Reshaping a minibinder against a bacterial phosphoesterase

The binder covers the edge of a beta sheet, together with the neighbouring loops, on a phosphoesterase from an unclassified Bacillota bacterium. The target sequence may represent one domain of that enzyme. All structures and binding effects described here are computed, and none is measured.

Target sequence: MKKIMVISDVHGSYTQLEKAVNIFHEQRYDHLIILGDLYYHGPRNPLPEGYNPKKCAELLNSIKDKILVVKGNCDAEVDEMISEFKFHEVIRLKFGEMVIICDHGHHYGMDNPIKGKYDLYLFGHYHIIYHKRLENCLIMSPGSISLPKDDNYSYLSIDEKGMAEFYDINNGELIFAIDILH

Starting binder, 69 residues: GEEEVRRVLARLRRELAARYGDLVQIAVLPGDDPEPGDPVAVLSHDPDLEVDDDVLNAALDELYAAINA

Structure prediction before any mutation:
Amino acid sequence: MKKIMVISDVHGSYTQLEKAVNIFHEQRYDHLIILGDLYYHGPRNPLPEGYNPKKCAELLNSIKDKILVVKGNCDAEVDEMISEFKFHEVIRLKFGEMVIICDHGHHYGMDNPIKGKYDLYLFGHYHIIYHKRLENCLIMSPGSISLPKDDNYSYLSIDEKGMAEFYDINNGELIFAIDILH
Amino acid sequence: GEEEVRRVLARLRRELAARYGDLVQIAVLPGDDPEPGDPVAVLSHDPDLEVDDDVLNAALDELYAAINA
Repeated sequence: MKKIMVISDVHGSYTQLEKAVNIFHEQRYDHLIILGDLYYHGPRNPLPEGYNPKKCAELLNSIKDKILVVKGNCDAEVDEMISEFKFHEVIRLKFGEMVIICDHGHHYGMDNPIKGKYDLYLFGHYHIIYHKRLENCLIMSPGSISLPKDDNYSYLSIDEKGMAEFYDINNGELIFAIDILH
Repeated sequence: GEEEVRRVLARLRRELAARYGDLVQIAVLPGDDPEPGDPVAVLSHDPDLEVDDDVLNAALDELYAAINA
């Protein structure tokens, strides 16, 4: 069963990013999507646990061929310069029978979803788990692995058949599941 | 196989470039090595670019079909 891992709003937490990458390898995810805000804590945020942008970049560069990264509002040109992978503004991908669109959520997002023909819109930015069924699509956010505003240190698992599962990154427990296509 | 994927990707890149220039990019993200996961068809562009969803989705569908052929 093909599956992808989705995380967001790392904000330079090496502690939490290392947990995510360990899960990525141990659970045999095919690809990792990161919905932005990789390295910089941000002027409105506290420092996350294990704040170390340099080690975050080294870790992500070591798996650069497995990751897709969208650019968040806290990602600057210097962050791109230390990264051996591209920061994309909008990603569109085919996974199983699904068309998935990803951005950070600071141009579009929860209250203004990106327009288009797709099954799933993934965004970060808000640091909360979010999902809402619209007429022809699902919109969804994994929350933040490091700086949650809803107390969920969470990541998202999506399989090729359209099962989405939200997990707590600290204890590995399932929070809930949702069927993307139904 | 791999050769068909390369031919399809090259053609799609030319077609998308003719329509959008460098503003739309299409690629295959490789699977895991040494335990290969399946490649993923991916397309990227700027948030403000006016795109034709039918064109982009058809390109992704065609590349995905080649990957899984």

The binder's second strand runs along the target's edge strand, with binder A41, L43 and H45 forming backbone hydrogen bonds to target K94, R92 and V90. On one side, the binder's first strand lies near target H31 and L68. On the other, its second helix crosses target R92, K94 and K117. Each candidate is made from the current lead, the best design so far, and compared with it.

Binding after V40L is predicted to be better than that of the starting design. In the second strand, binder V40 lies against target H31 and L93. Leucine keeps the H31 contact but not the one with L93, while binder L43 settles against target R92. The longer side chain may fit this hydrophobic patch better, though the contacts alone do not establish why. V40L is carried forward.

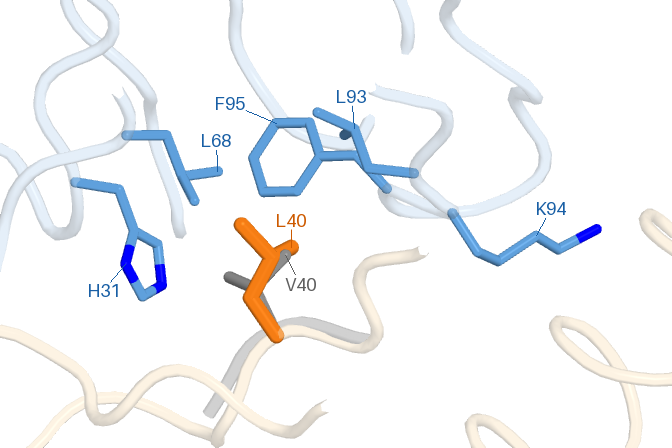
V40L near target H31, L93 and F95, with the old side chain in gray, the new one in orange and target residues in blue. In every panel, a dashed line is a polar contact in that particular model; the text goes by what most predictions agree on, which may be fewer bonds.

After V42K+L43D, predicted binding is far weaker. Binder V42 normally rests on target L68, and L43 pairs with target R92, but the candidate has no reliable docked structure. Adjacent charges probably suit this close-fitting strand poorly, although their effects cannot be separated. The lead is unchanged.

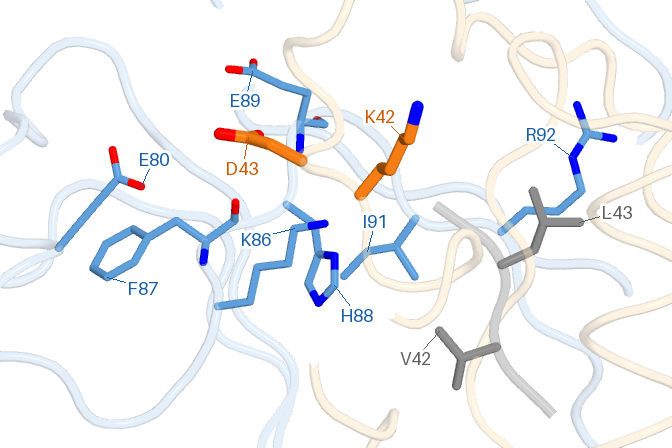
V42K+L43D laid onto the earlier design's pose, near target H88, I91 and R92.

For P30R+G37H+L56E+L60W, the prediction is that binding goes down. In the helix, E56 adds a salt bridge to target R92, and W60 extends its contacts to target K94. In the loop, H37 reaches target D30 and K66, while R30 only grazes target D65. However, binder D53 loses its own bridge to R92, and binder A41 loses its backbone bond to K94. The new contacts may come at the expense of strand pairing, and the candidate is dropped.

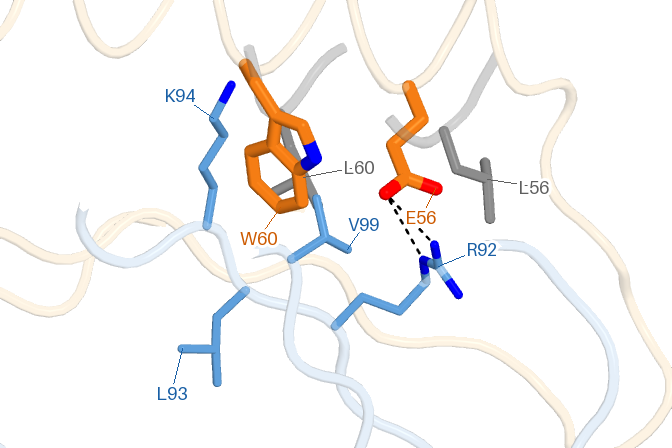
L56E and L60W beside target R92, L93, K94 and V99.

In the V28P+L43I variant, the binder's modelled hold on the target is essentially unchanged. Position 28, in the first strand, makes no lasting target contact as either residue. I43 keeps the backbone bond to target R92 but gives up leucine's side-chain contact, which suggests that this contact is dispensable. Neither replacement is kept.

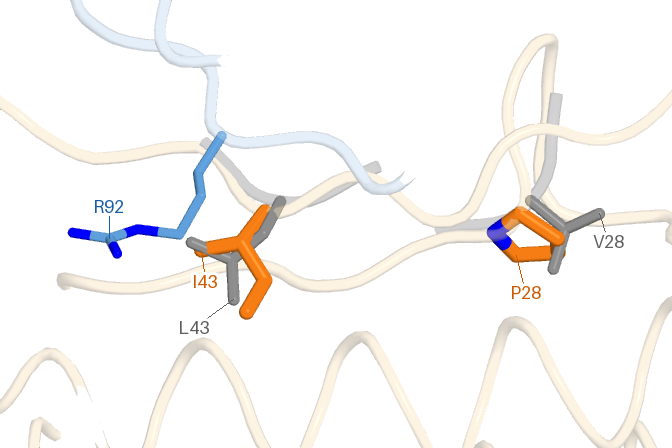
V28P+L43I, with target R92 drawn.

With L43N, predicted binding weakens sharply. The binder shifts: N43 leaves target R92 for H88, and the backbone bond to target K94 passes from binder A41 to L40. Asparagine is about the size of leucine but is polar and less inclined to form a strand, so it plausibly unsettles the pairing. The lead keeps L43.

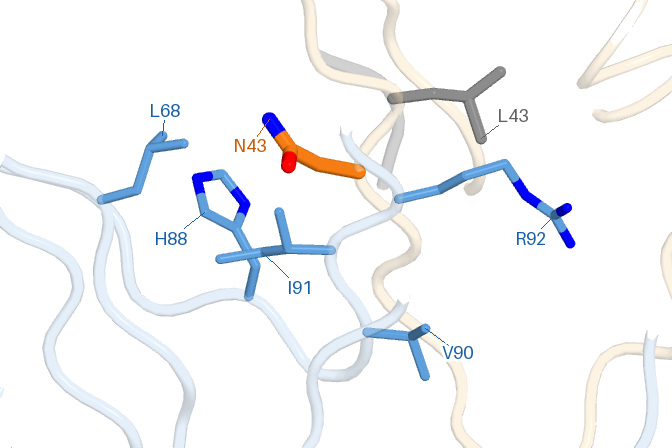
L43N among target H88, V90, I91 and R92.

Binding after D53S is expected to be on par with that of the current lead. Binder D53, in the helix, forms a salt bridge with target R92 and lies against G116 and K117. Serine substitutes a hydrogen bond for the bridge and keeps the other contacts, including a bond to the K117 backbone. A small polar group appears sufficient, but with no gain D53 stays.

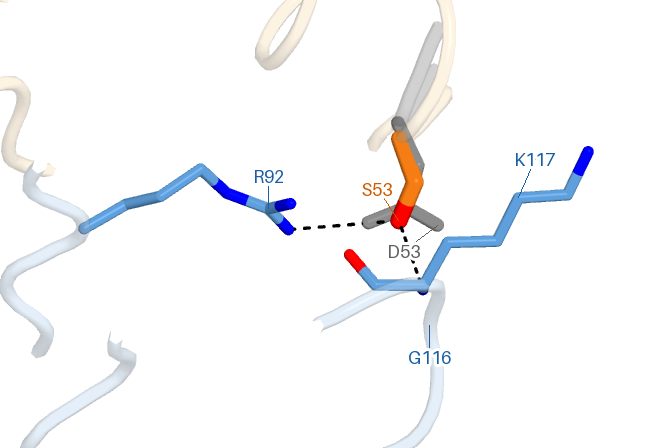
D53S beside target R92, G116 and K117.

After L29F+P30D+D32E+S44G, computed binding is weaker. F29 meets target H31 and L68 just as leucine does, whereas the acidic loop residues D30 and E32 lose the faint target contacts of their predecessors. G44 gives up serine's hydrogen bond to target H88 and may also loosen the second strand. No single replacement can be blamed, and all are discarded.

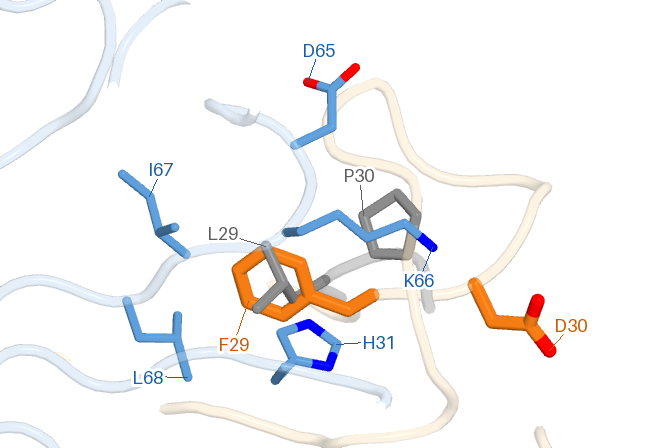
L29F and P30D near target H31, K66 and L68.

The prediction for D32R+H45Y is that binding goes up. Binder D32 only brushes target K66, but R32 reaches from the loop to hydrogen-bond with target H25 and the backbone of Y29. At the end of the second strand, Y45 retains histidine's pairing and packing with target V90 and adds a hydrogen bond to R92. Either longer side chain could account for the gain, and both enter the lead.

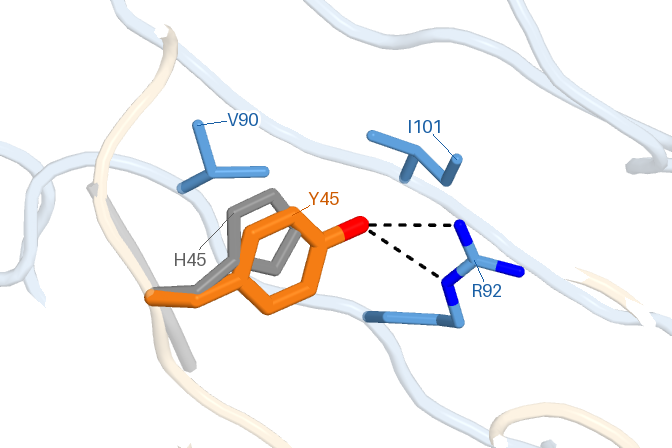
H45Y beside target V90, R92 and I101.

In the L29Q+L40E+P47F+L56R variant, the predicted hold on the target is far weaker. No dependable pose emerges, so any explanation rests on the old contacts. Binder L29 and L40 cover target H31, L68 and F95, a patch where a charged glutamate would probably be costly. Arginine at 56 would face the like charge of target R92, and phenylalanine at 47 might crowd the target's H107 and Y108. The candidate is set aside.

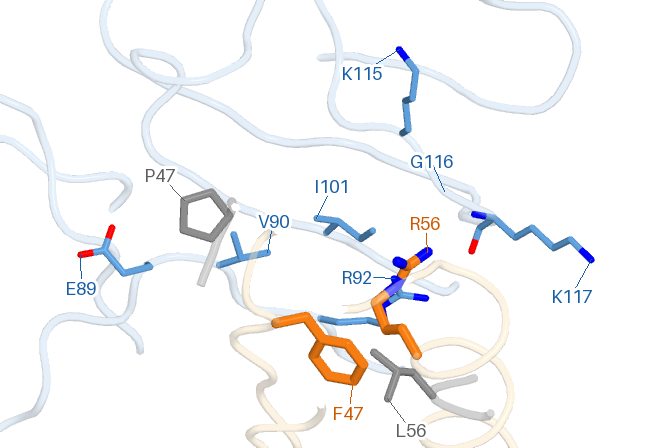
P47F and L56R laid onto the earlier design's pose, near target E89, V90 and R92.

With G31Y+S44W+D53T+Y64W, modelled binding falls steeply. The large rings find new neighbours: Y31 meets target K2, D30, H31 and F95, W44 adds I91, and W64 in the helix adds E97. Yet G31's backbone bond to target K66 disappears, T53 loses both R92 and K117, and binder V42 leaves target L68. The added bulk may disturb the fit, and none of these replacements is retained.

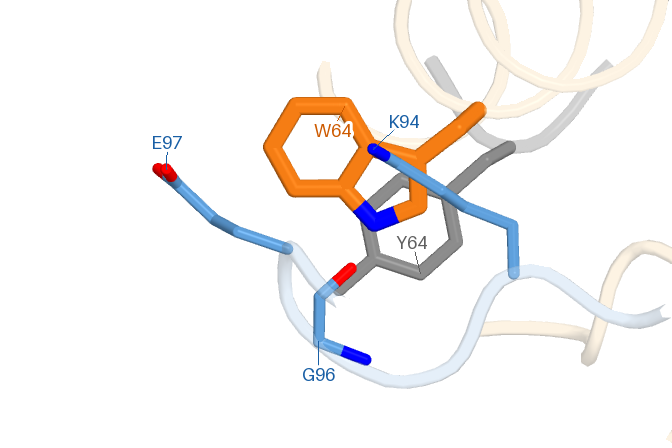
Y64W beside target K94, G96 and E97.

Binding after A27F+S44T+D46P+P47S is predicted to be better than that of the current lead. Where alanine makes no steady contact, F27 reaches from the first strand to target L68 and H88. T44 loses serine's hydrogen bond to H88 but lies against both H88 and I91. In the following loop, P46 remains as peripheral as aspartate, while S47 trades some of proline's packing for hydrogen bonds to target E89. Better hydrophobic coverage and a polar anchor are both plausible causes, and the whole set is carried forward.

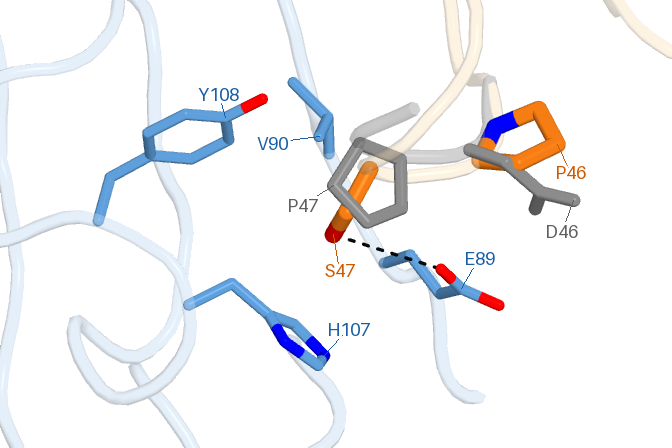
D46P and P47S near target E89, V90, H107 and Y108.

After L43A, predicted binding is about the same. Alanine preserves the backbone bond to target R92 and loses the side-chain contact. Because so small a residue serves, the earlier setback with asparagine more likely reflects polarity or backbone preference than lost packing. L43 remains.

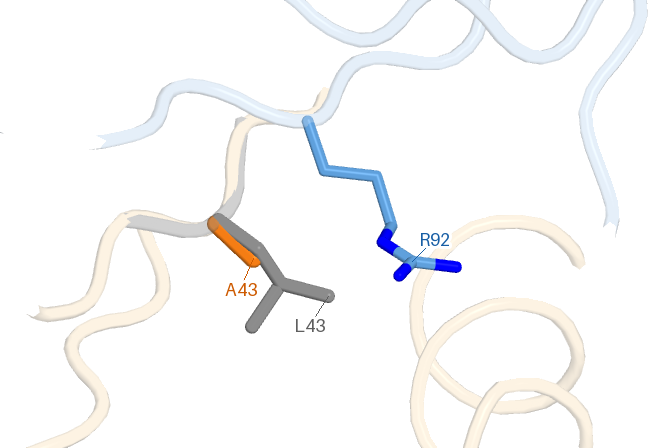
L43A opposite target R92.

For A41K+V42R, the computed result is a large drop in binding. R42 stretches across target L68, I91 and L93, bringing a charge into hydrophobic surroundings, and K41 loses alanine's backbone bond to target K94. Binder F27 also leaves L68, and binder P30 and G31 lose their bonds to the target. Both candidates with a positive charge at 42 fare badly, though neither tests it alone. The lead stands.

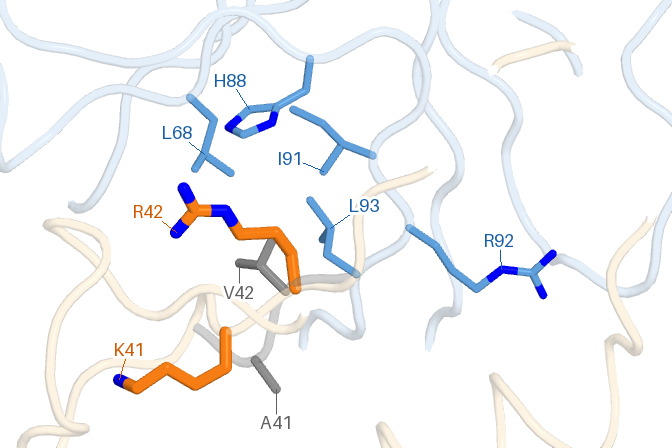
A41K+V42R near target L68, I91, R92 and L93.

In the L43R+N57S variant, the expected hold on the target is much weaker. R43 loses the backbone pairing with target R92, perhaps through repulsion between the arginines, and binder Y45 loses R92 as well. In the helix, S57 still bonds to R92 but lacks asparagine's contacts with target V99 and K117. Either change could contribute, and both are dropped.

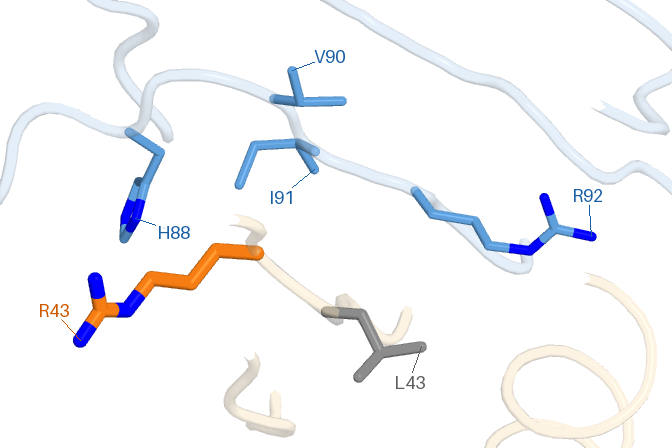
L43R near target H88, V90, I91 and R92.

With L43I alone, predicted binding holds steady. Isoleucine again keeps the backbone bond to target R92 without leucine's side-chain contact. This fits a position that accepts nonpolar residues of differing shapes, and the lead keeps leucine.

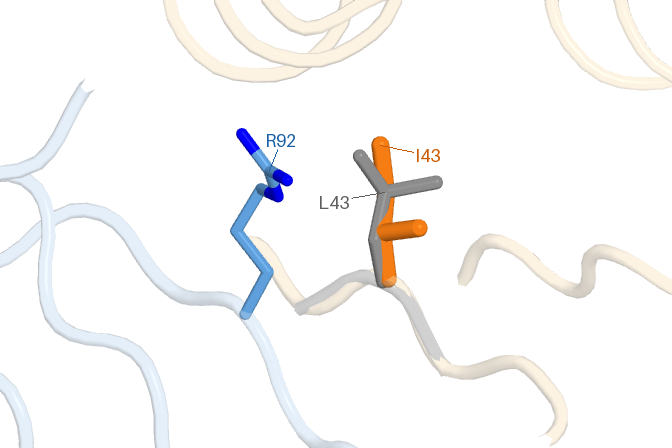
L43I opposite target R92.

Binding after S47H is modelled as level with that of the current lead. Histidine keeps the hydrogen bonds to target E89, adds one to D103 and covers more surface, but loses the backbone bond to Y108. These changes may offset one another, and S47 stays.

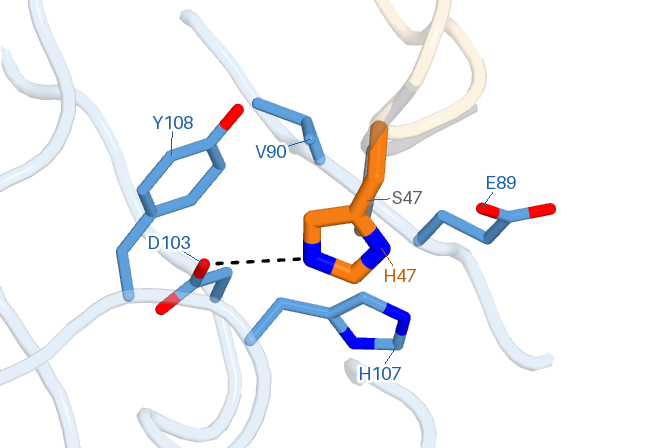
S47H among target E89, D103, H107 and Y108.

After L29N+L56I, computed binding is much the same. N29 hydrogen-bonds to target H31 where leucine lies against it, and still meets L68. The adjoining binder loop exchanges its backbone bonds to target H31 and K66 for bonds to D65 and D30. I56 rests on target R92 as leucine does. Position 29 can apparently be polar in this setting, but neither replacement is adopted.

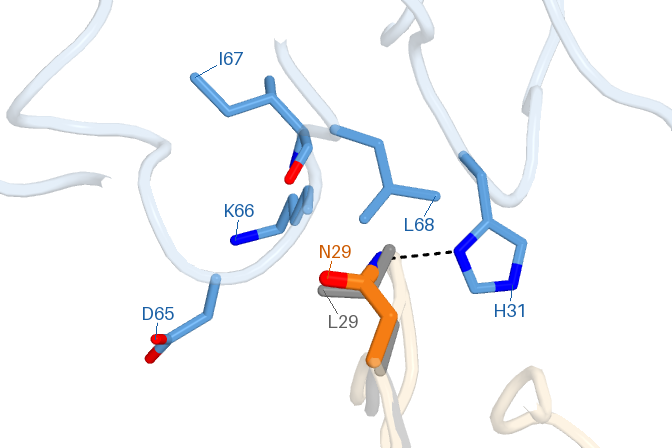
L29N near target H31, D65, K66 and L68.

The best design overall combines A27F+D32R+V40L+S44T+H45Y+D46P+P47S. It is predicted to bind far better than the starting design, and its interface is modelled with confidence.

Final binder: GEEEVRRVLARLRRELAARYGDLVQIFVLPGRDPEPGDPLAVLTYPSDLEVDDDVLNAALDELYAAINA

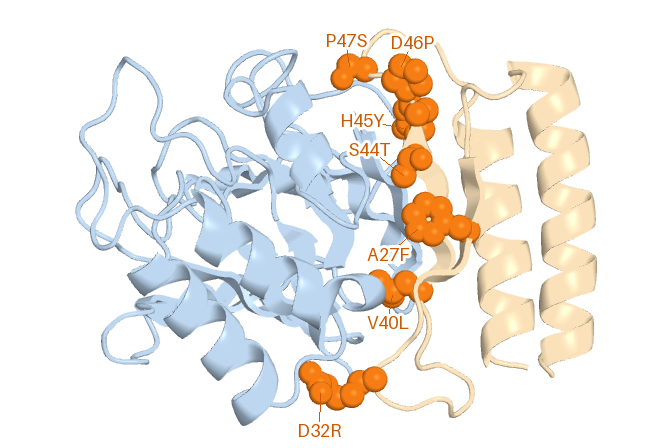
The final complex, with the target in pale blue, the binder in pale orange and side chains that differ from the start as orange spheres.

The predictions favor, above all, an intact strand pairing between binder positions 41, 43 and 45 and target K94, R92 and V90. Position 43 accepts leucine, isoleucine or alanine, whereas every candidate with a polar or charged residue there fares much worse. Beside the pairing, the favored side chains are hydrophobic: leucine at 40 against target I4, H31 and F95, and valine at 42 against L68. F27 and T44 extend this coverage to target H88 and I91, although their benefit is seen only as part of a group.

Around that core, the models favor polar groups with a partner in reach, such as binder R32 at the backbone of target Y29, Y45 at R92, and serine or histidine at 47 beside E89. The helix meets the target's basic R92, K94 and K117 with D53, D54, N57 and D61, while L56, L60 and Y64 supply packing. Serine also serves at 53. The predictions argue against asparagine at 43 and, less directly, against charges at positions 40 to 43, glycine at 44 and several bulky rings added together. Extra contacts are no guarantee of stronger predicted binding, especially when they displace the backbone bonds that align the two proteins.